# Fitting a nanobody to a YdhG-like protein

The surface this nanobody covers takes in a glutamate-rich helix, the loop that follows it, the N-terminal methionine and a neighbouring pair of basic residues. It belongs to a YdhG-like domain-containing protein from a Bacteroidia bacterium.

Target sequence: MNEKITDYIKNAPPGHREILEVLRGLILETVEGVVEEYKWRRPVFVKGSEFAYLRDASKHVALGFYKGHLLEDQKGLLEGEGIEMRHIKFHKLEDIDREQLKKWIAAASLG

Starting nanobody: QVQLVESGGGLVQPGRSLRLSCAASGYNVRYYHNAWYRQAPGKQRELVASISSEGSTKYADSVKGRFTISRDNGKNTVYLQMNSLKPEDTAVYYCNVYNTNYWGQGTQVTVSS

Backbone model:
């Protein structure tokens, strides 16, 4: 586990810390051989290439996907104005749909 | 800094019990997939038991019904209760955050007459 990511989570507001820990734990248990890196001032997850990041914003936590445009999103939950990058925001623990996120995380790690 | 410290190993007679502890710091065991592995001399390290972030458990066939993985979120500790120990359970036992390079130092369990 990357110490800079641990510190990033520790320094987040209490409500955001729990969300960040859930998301980090979910990524680590979903993607075999995932590597954690701290770059671009955020936690980044790598398998072959960077596929996901976490971001602690002032009012939410974001889980982002660098090739998010390739993910299946029938409900339109992914946000983003760029060509490839997409993200989803969480304001509270109850916003986390573990089964949906596992599917996106697994798919993103393959691209 | 993430640290995992195993304890509770020792020399015991067959049929006895031991409880291994893995004290964690630097992360909350509650939100992660935690695992116990073991390595006997001359053998590859093998998964013994794991507990997912949601609390689902898995066990190697050789230990099902005898070993129980659990965690105490208040103490930030992962446990392995080992009942009905056999000589074949002799190994160094390691706790690990699943799918990471984070391992404890190991604790020796020896089951012998």
């Amino acid at each position: 586990m990357n110490e800079k990511i641990t510190d990033y989570i520790k320094n987040a507001p209490p409500g955001h810390r729990e969300i960040l820990e859930v998301l980090r734990g979910l990524i680590l248990e979903t993607v075999e051989g995932v590597v954690e890196e701290y770059k671009w001032r955020r936690p980044v997850f790598v398998k072959g290439s960077e596929f996901a990041y976490l971001r602690d914003a002032s009012k939410h936590v974001a889980l982002g996907f660098y090739k998010g445009h390739l993910l299946e999103d029938q409900k339109g939950l992914l946000e983003g104005e760029g060509i490839e990058m997409r993200h989803i925001k969480f304001h509270k623990l109850e916003d986390i749909d573990r089964e949906q996120l596992k599917k996106w995380i697994a798919a993103a790690s393959l691209g | 800094q993430v640290q995992l410290v195993e304890s509770g190993g020792g020399l015991v007679q067959p049929g006895r019990s031991l409880r291994l502890s893995c004290a964690a710091s630097g992360y909350n065991v509650r939100y992660y997939h935690n695992a116990w592995y073991r390595q006997a001399p001359g053998k590859q390290r093998e998964l013994v038991a794991s507990i997912s972030s949601e609390g689902s458990t898995k066990y190697a066939d050789s230990v099902k019904g005898r070993f129980t993985i659990s965690r105490d979120n208040g103490k930030n500790t992962v446990y392995l209760q080992m009942n009905s120990l056999k000589p074949e359970d002799t190994a160094v036992y390691y706790c690990n955050v699943y799918n990471t390079n984070y391992w404890g130092q190991g604790t020796q369990v020896t089951v012998s007459s």

Numbering runs sequentially along each chain, with no antibody scheme. All structures and effects here are computed predictions, not measurements. Each trial mutates the baseline, the best binder so far.

## The CDR1 tyrosines and the acidic helix

Trial 1. How would you classify the predicted effect on binding of tyrosine 31 to histidine with serine 53 to arginine?

Prediction: greatly decreased. In the baseline, CDR1's Tyr31 lies against target Glu18, Glu21 and Val22 and hydrogen-bonds to Glu18, while CDR2's Ser53 bonds to target Glu29 and Arg98. The variant has no reliable docked position, so neither mutation can be singled out.

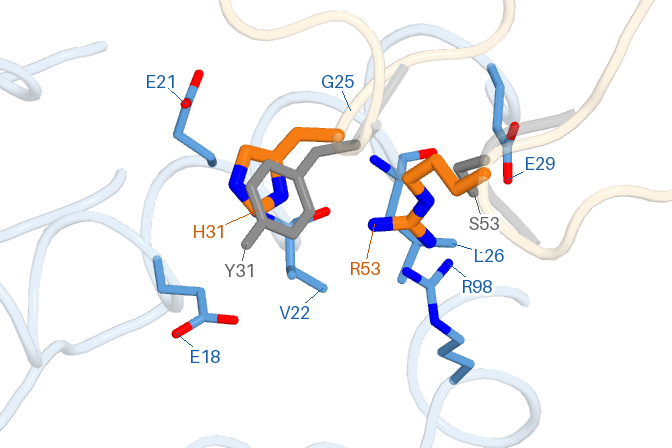
Tyrosine 31 to histidine and serine 53 to arginine, overlaid on the baseline pose near target Glu21, Glu29 and Arg98, with old side chains gray, new ones orange and target residues blue. These views use one predicted model apiece and draw its polar contacts as dashes; the description keeps to bonds found in a majority of the models.

Trial 2. Does tyrosine 31 to histidine with tyrosine 102 to phenylalanine hurt predicted binding?

Prediction: yes, badly. Binder Tyr102, in CDR3, rests on target Met1 and hydrogen-bonds to its backbone. Phenylalanine lacks the hydroxyl, and histidine offers the helix a smaller ring. Either could matter, since the complex is again too uncertain to read.

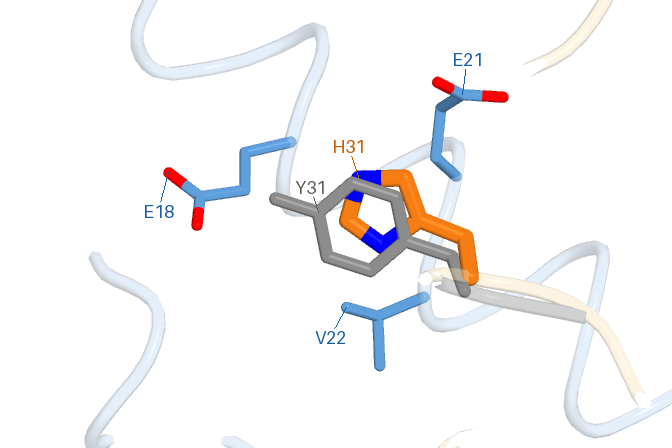
Tyrosine 31 to histidine, overlaid on the baseline pose beside target Glu18, Glu21 and Val22.

Trial 3. Would tyrosine 27 to glutamine with tyrosine 32 to arginine be expected to bind better or worse than the baseline?

Prediction: far worse. Binder Tyr27 touches target Met1, while Tyr32 nestles among target Met1, Glu21, Arg24, Gly25 and Leu28 and bonds to Glu21. No dependable pose emerges, but flexible polar chains are plausibly poor substitutes for these rings.

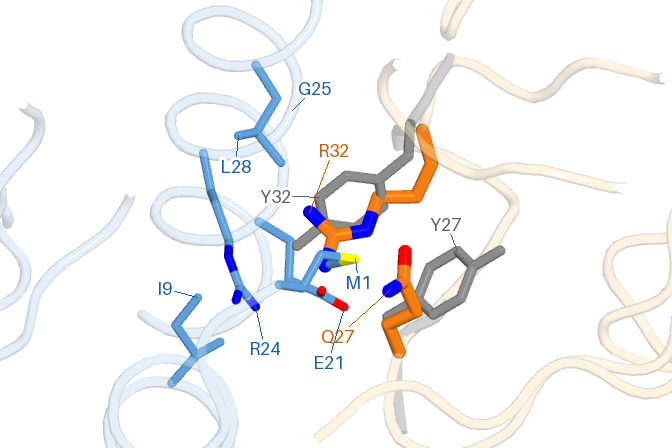
Tyrosine 27 to glutamine and tyrosine 32 to arginine, overlaid on the baseline pose near target Met1, Glu21, Arg24 and Leu28.

## From the N-terminus to the basic patch

Trial 4. Is tyrosine 27 to methionine with asparagine 101 to aspartate predicted to be neutral?

Prediction: no, it is beneficial. Binder Met27 keeps a hydrophobic contact with target Met1, and CDR3's Asp101 grazes Met1 where asparagine had no lasting contact. Binder Tyr98 loses its bond to target Glu32, and Thr100 its contact with target Leu28, so the contacts do not explain the gain. Both mutations join the baseline.

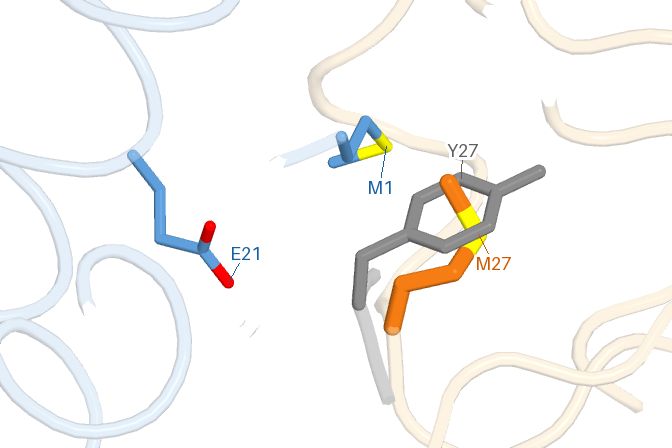
Tyrosine 27 to methionine, with target Met1 and Glu21.

Trial 5. Say you might order tyrosine 31 to histidine with glutamate 54 to glutamine. Should you expect better or worse binding?

Prediction: much worse. In CDR2, Glu54 leans on target Arg98 and forms a salt bridge with target Lys102, which neutral glutamine cannot make. The variant cannot be placed with confidence, and the histidine may be as much to blame.

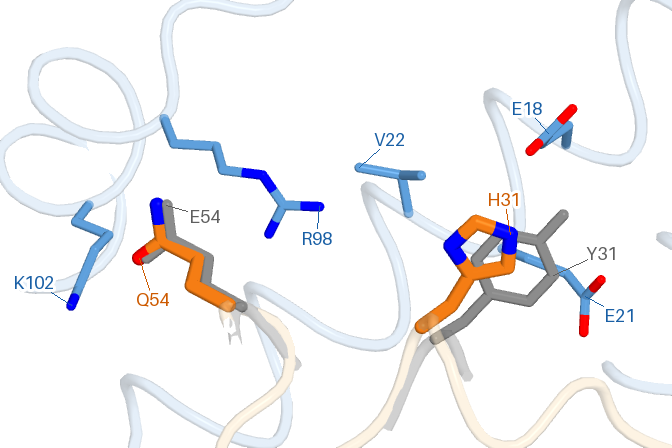
Tyrosine 31 to histidine and glutamate 54 to glutamine, with target Glu21, Val22, Arg98 and Lys102.

Trial 6. Is predicted binding increased, decreased or unchanged by tyrosine 31 to arginine with serine 53 to glutamate?

Prediction: sharply decreased. Arginine might complement the helix's glutamates, but it gives up the ring that covers target Val22. Glutamate brings bulk and a like charge toward target Glu29. With no trustworthy pose, both explanations remain guesses.

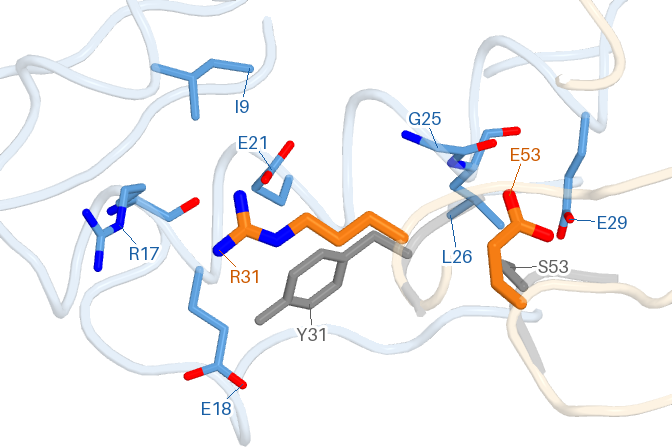
Tyrosine 31 to arginine and serine 53 to glutamate, overlaid on the baseline pose near target Glu18, Glu21 and Glu29.

Trial 7. Does glycine 26 to aspartate with threonine 100 to leucine harm modelled binding?

Prediction: yes, it does. CDR1's Gly26 only brushed target Thr6 and Lys10, whereas Asp26 forms a salt bridge with Lys10. Binder Leu100 touches target Met1 as threonine did, but binder Tyr102 loses both its packing and its hydrogen bond there. The new bridge may not repay that loss.

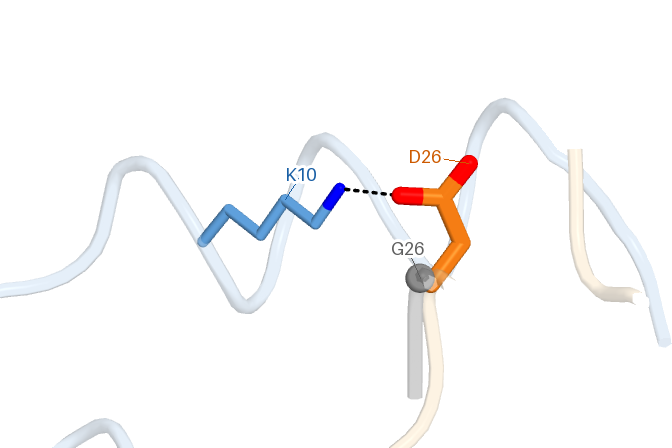
Glycine 26 to aspartate, with target Lys10.

## Target Glu29, Glu21 and their surroundings

Trial 8. Would histidine 33 to lysine be expected to bind better or worse than the baseline?

Prediction: better. Both side chains at this CDR1 position lie against target Glu29. No salt bridge appears, but lysine's positive charge probably suits the acidic surroundings better than a mostly neutral histidine. Lys33 is carried forward.

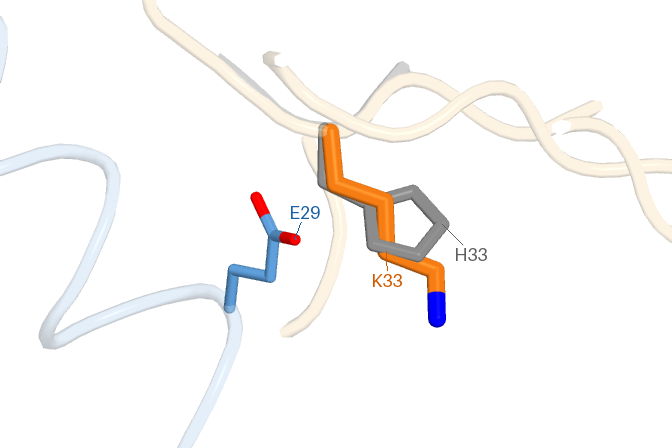
Histidine 33 to lysine, with target Glu29.

Trial 9. Is asparagine 28 to threonine with tyrosine 102 to aspartate neutral for predicted binding?

Prediction: no, it helps. CDR1's Asn28 hardly reached target Glu21, while Thr28 bonds to it through both backbone and side chain. Binder Asp102 preserves the tyrosine's contacts with target Met1, and framework Val2 now rests on Met1 too. The credit cannot be divided, and both mutations enter the baseline.

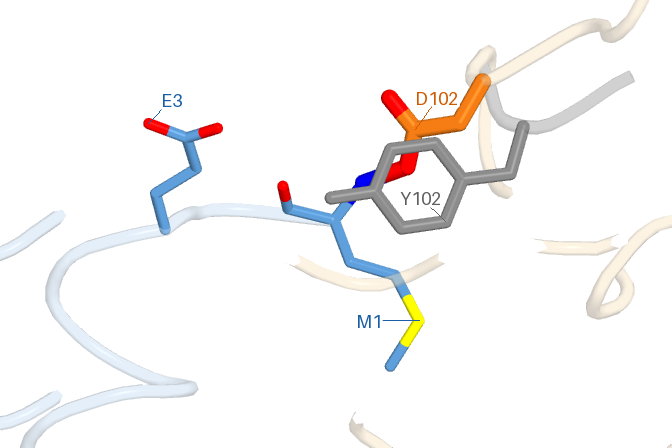
Tyrosine 102 to aspartate, with target Met1 and Glu3.

Trial 10. Before ordering glutamate 54 to aspartate with aspartate 102 to tyrosine, should you expect better or worse binding?

Prediction: worse. The shorter binder Asp54 still pairs with target Lys102 but no longer lies against target Arg98. The restored Tyr102 holds target Met1, yet binder Val2 leaves Met1 and Thr28 loses its bonds to target Glu21. Those bonds seem to depend on more than the threonine itself.

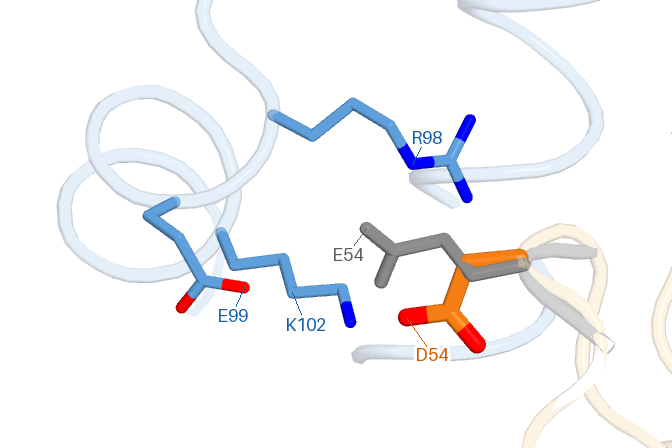
Glutamate 54 to aspartate, with target Arg98, Glu99 and Lys102.

Trial 11. How would you classify the predicted effect of serine 53 to arginine alone?

Prediction: binding is greatly decreased. Serine's hydrogen bonds to target Glu29 and Arg98 vanish, and the arginine presses against Arg98, positive beside positive. Binder Glu54 also loses its bridge to target Lys102. This spot appears to need a small hydrogen-bonding residue.

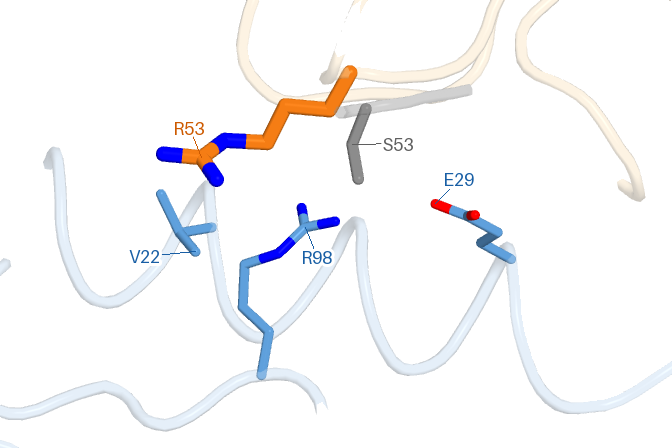
Serine 53 to arginine, with target Val22, Glu29 and Arg98.

## CDR1 along the helix

Trial 12. Does threonine 28 to aspartate with tyrosine 31 to aspartate hurt predicted binding?

Prediction: yes, severely. Binder Thr28 bonded to target Glu21, and Tyr31 covered target Glu21 and Val22. The variant finds no convincing pose, but two new carboxylates facing an acidic helix would be expected to repel it.

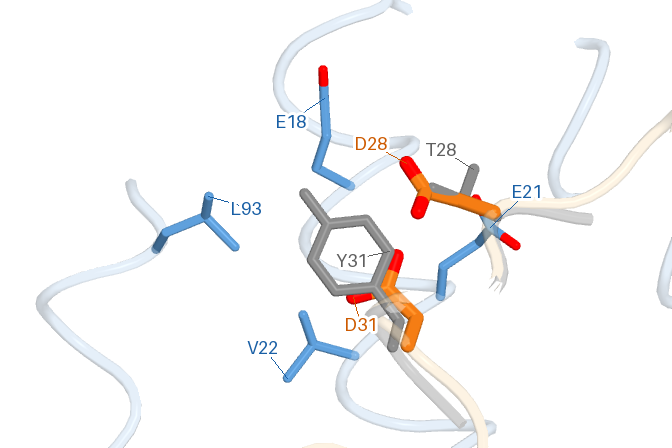
Threonine 28 and tyrosine 31 to aspartate, overlaid on the baseline pose near target Glu18, Glu21 and Val22.

Trial 13. Would threonine 28 to arginine with tyrosine 32 to arginine be expected to bind better or worse?

Prediction: far worse. Both original residues hydrogen-bond to target Glu21. Arginines could pair with it in principle, but they are long, and position 32 also borders target Arg24. The pose is too doubtful to test either idea.

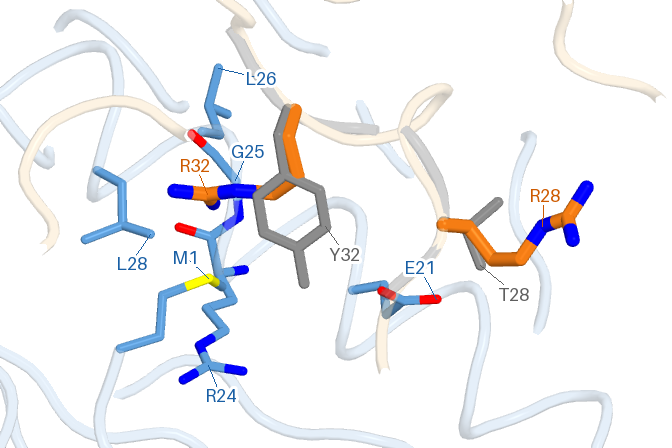
Threonine 28 and tyrosine 32 to arginine, overlaid on the baseline pose near target Glu21, Arg24 and Leu28.

Trial 14. Is tyrosine 32 to isoleucine predicted to be neutral?

Prediction: no, it is highly detrimental. Isoleucine merely skims target Met1, Glu21 and Gly25, losing the ring's broad contact and its hydrogen bond. Binder Thr100 also leaves target Leu28, and a bond from binder Tyr31 to target Glu18 does not compensate. Hydrophobicity alone seems insufficient without tyrosine's shape and hydroxyl.

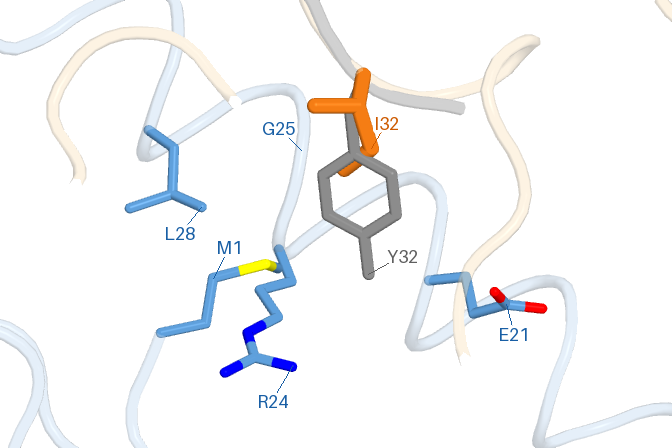
Tyrosine 32 to isoleucine, with target Met1, Glu21, Arg24, Gly25 and Leu28.

## CDR2 and CDR3 on either side of the helix

Trial 15. If you are weighing an order for serine 53 to lysine, should you expect better or worse binding?

Prediction: much worse. Lysine trades serine's hydrogen bonds for contact with target Val22 and the like-charged Arg98. Binder Glu54 loses target Lys102 and ends up near target Glu29, another unfavorable pairing. As with arginine, a long cation seems to upset the local network.

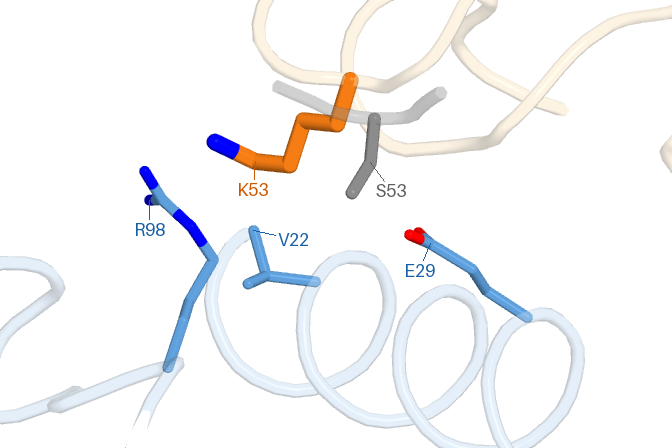
Serine 53 to lysine, with target Val22, Glu29 and Arg98.

Trial 16. Is predicted binding increased, decreased or unchanged by tyrosine 98 to arginine?

Prediction: decreased. In the current baseline, CDR3's Tyr98 rests on target Glu32 and hydrogen-bonds to it. Arginine forms no salt bridge there and only grazes target Leu28, suggesting that the ring's fit matters more than an opposite charge.

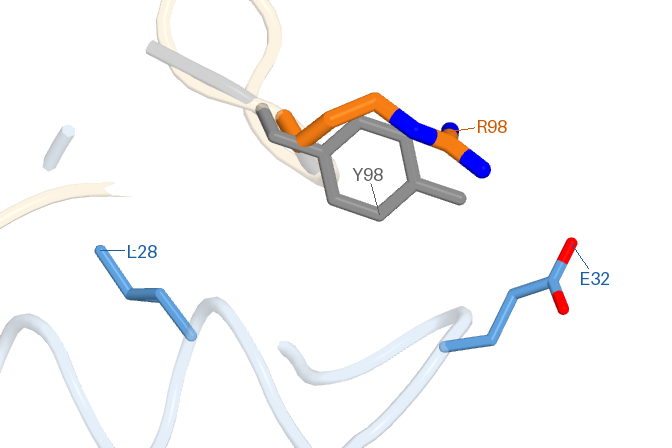
Tyrosine 98 to arginine, with target Leu28 and Glu32.

## What the target wants

The best design comes from trial 9 and carries Met27, Thr28, Lys33, Asp101 and Asp102. It is predicted to bind far better than the start, with a confidently modelled interface.

Final nanobody: QVQLVESGGGLVQPGRSLRLSCAASGMTVRYYKNAWYRQAPGKQRELVASISSEGSTKYADSVKGRFTISRDNGKNTVYLQMNSLKPEDTAVYYCNVYNTDDWGQGTQVTVSS

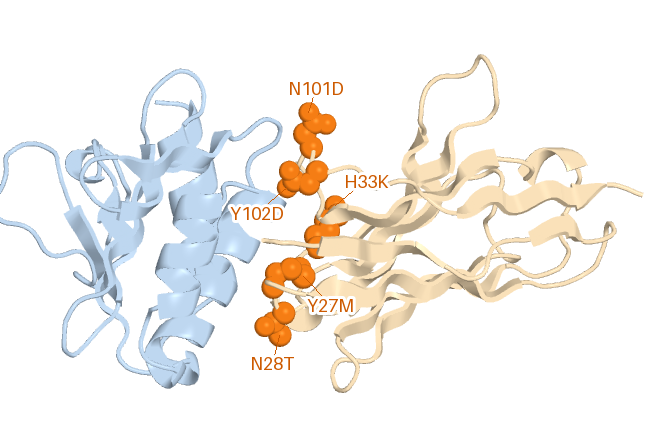
The final complex, with the target pale blue, the binder pale orange and the mutated side chains as orange spheres.

Along the acidic helix, the predictions favor binder Tyr32 against target Glu21, Arg24, Gly25 and Leu28, Lys33 beside target Glu29, and a small hydrogen-bond donor such as Thr28 at target Glu21. Binder Tyr31 also looks worth keeping, though it was never changed alone.

In CDR2, they favor a compact Ser53 between target Glu29 and Arg98, with Glu54 reaching target Lys102. In CDR3, Tyr98 suits target Glu32, and the untested Asn99 bonds to the backbone of target Leu28, Val31 and Gly33. Binder Val2, Val97, Thr100 and Asp102 enclose target Met1.

The predictions argue against long cations at binder position 53, losing the rings at 31, 32 or 98, and paired acids facing target Glu21. Even on this acidic surface, added positive charge appears to help only where the side chain fits.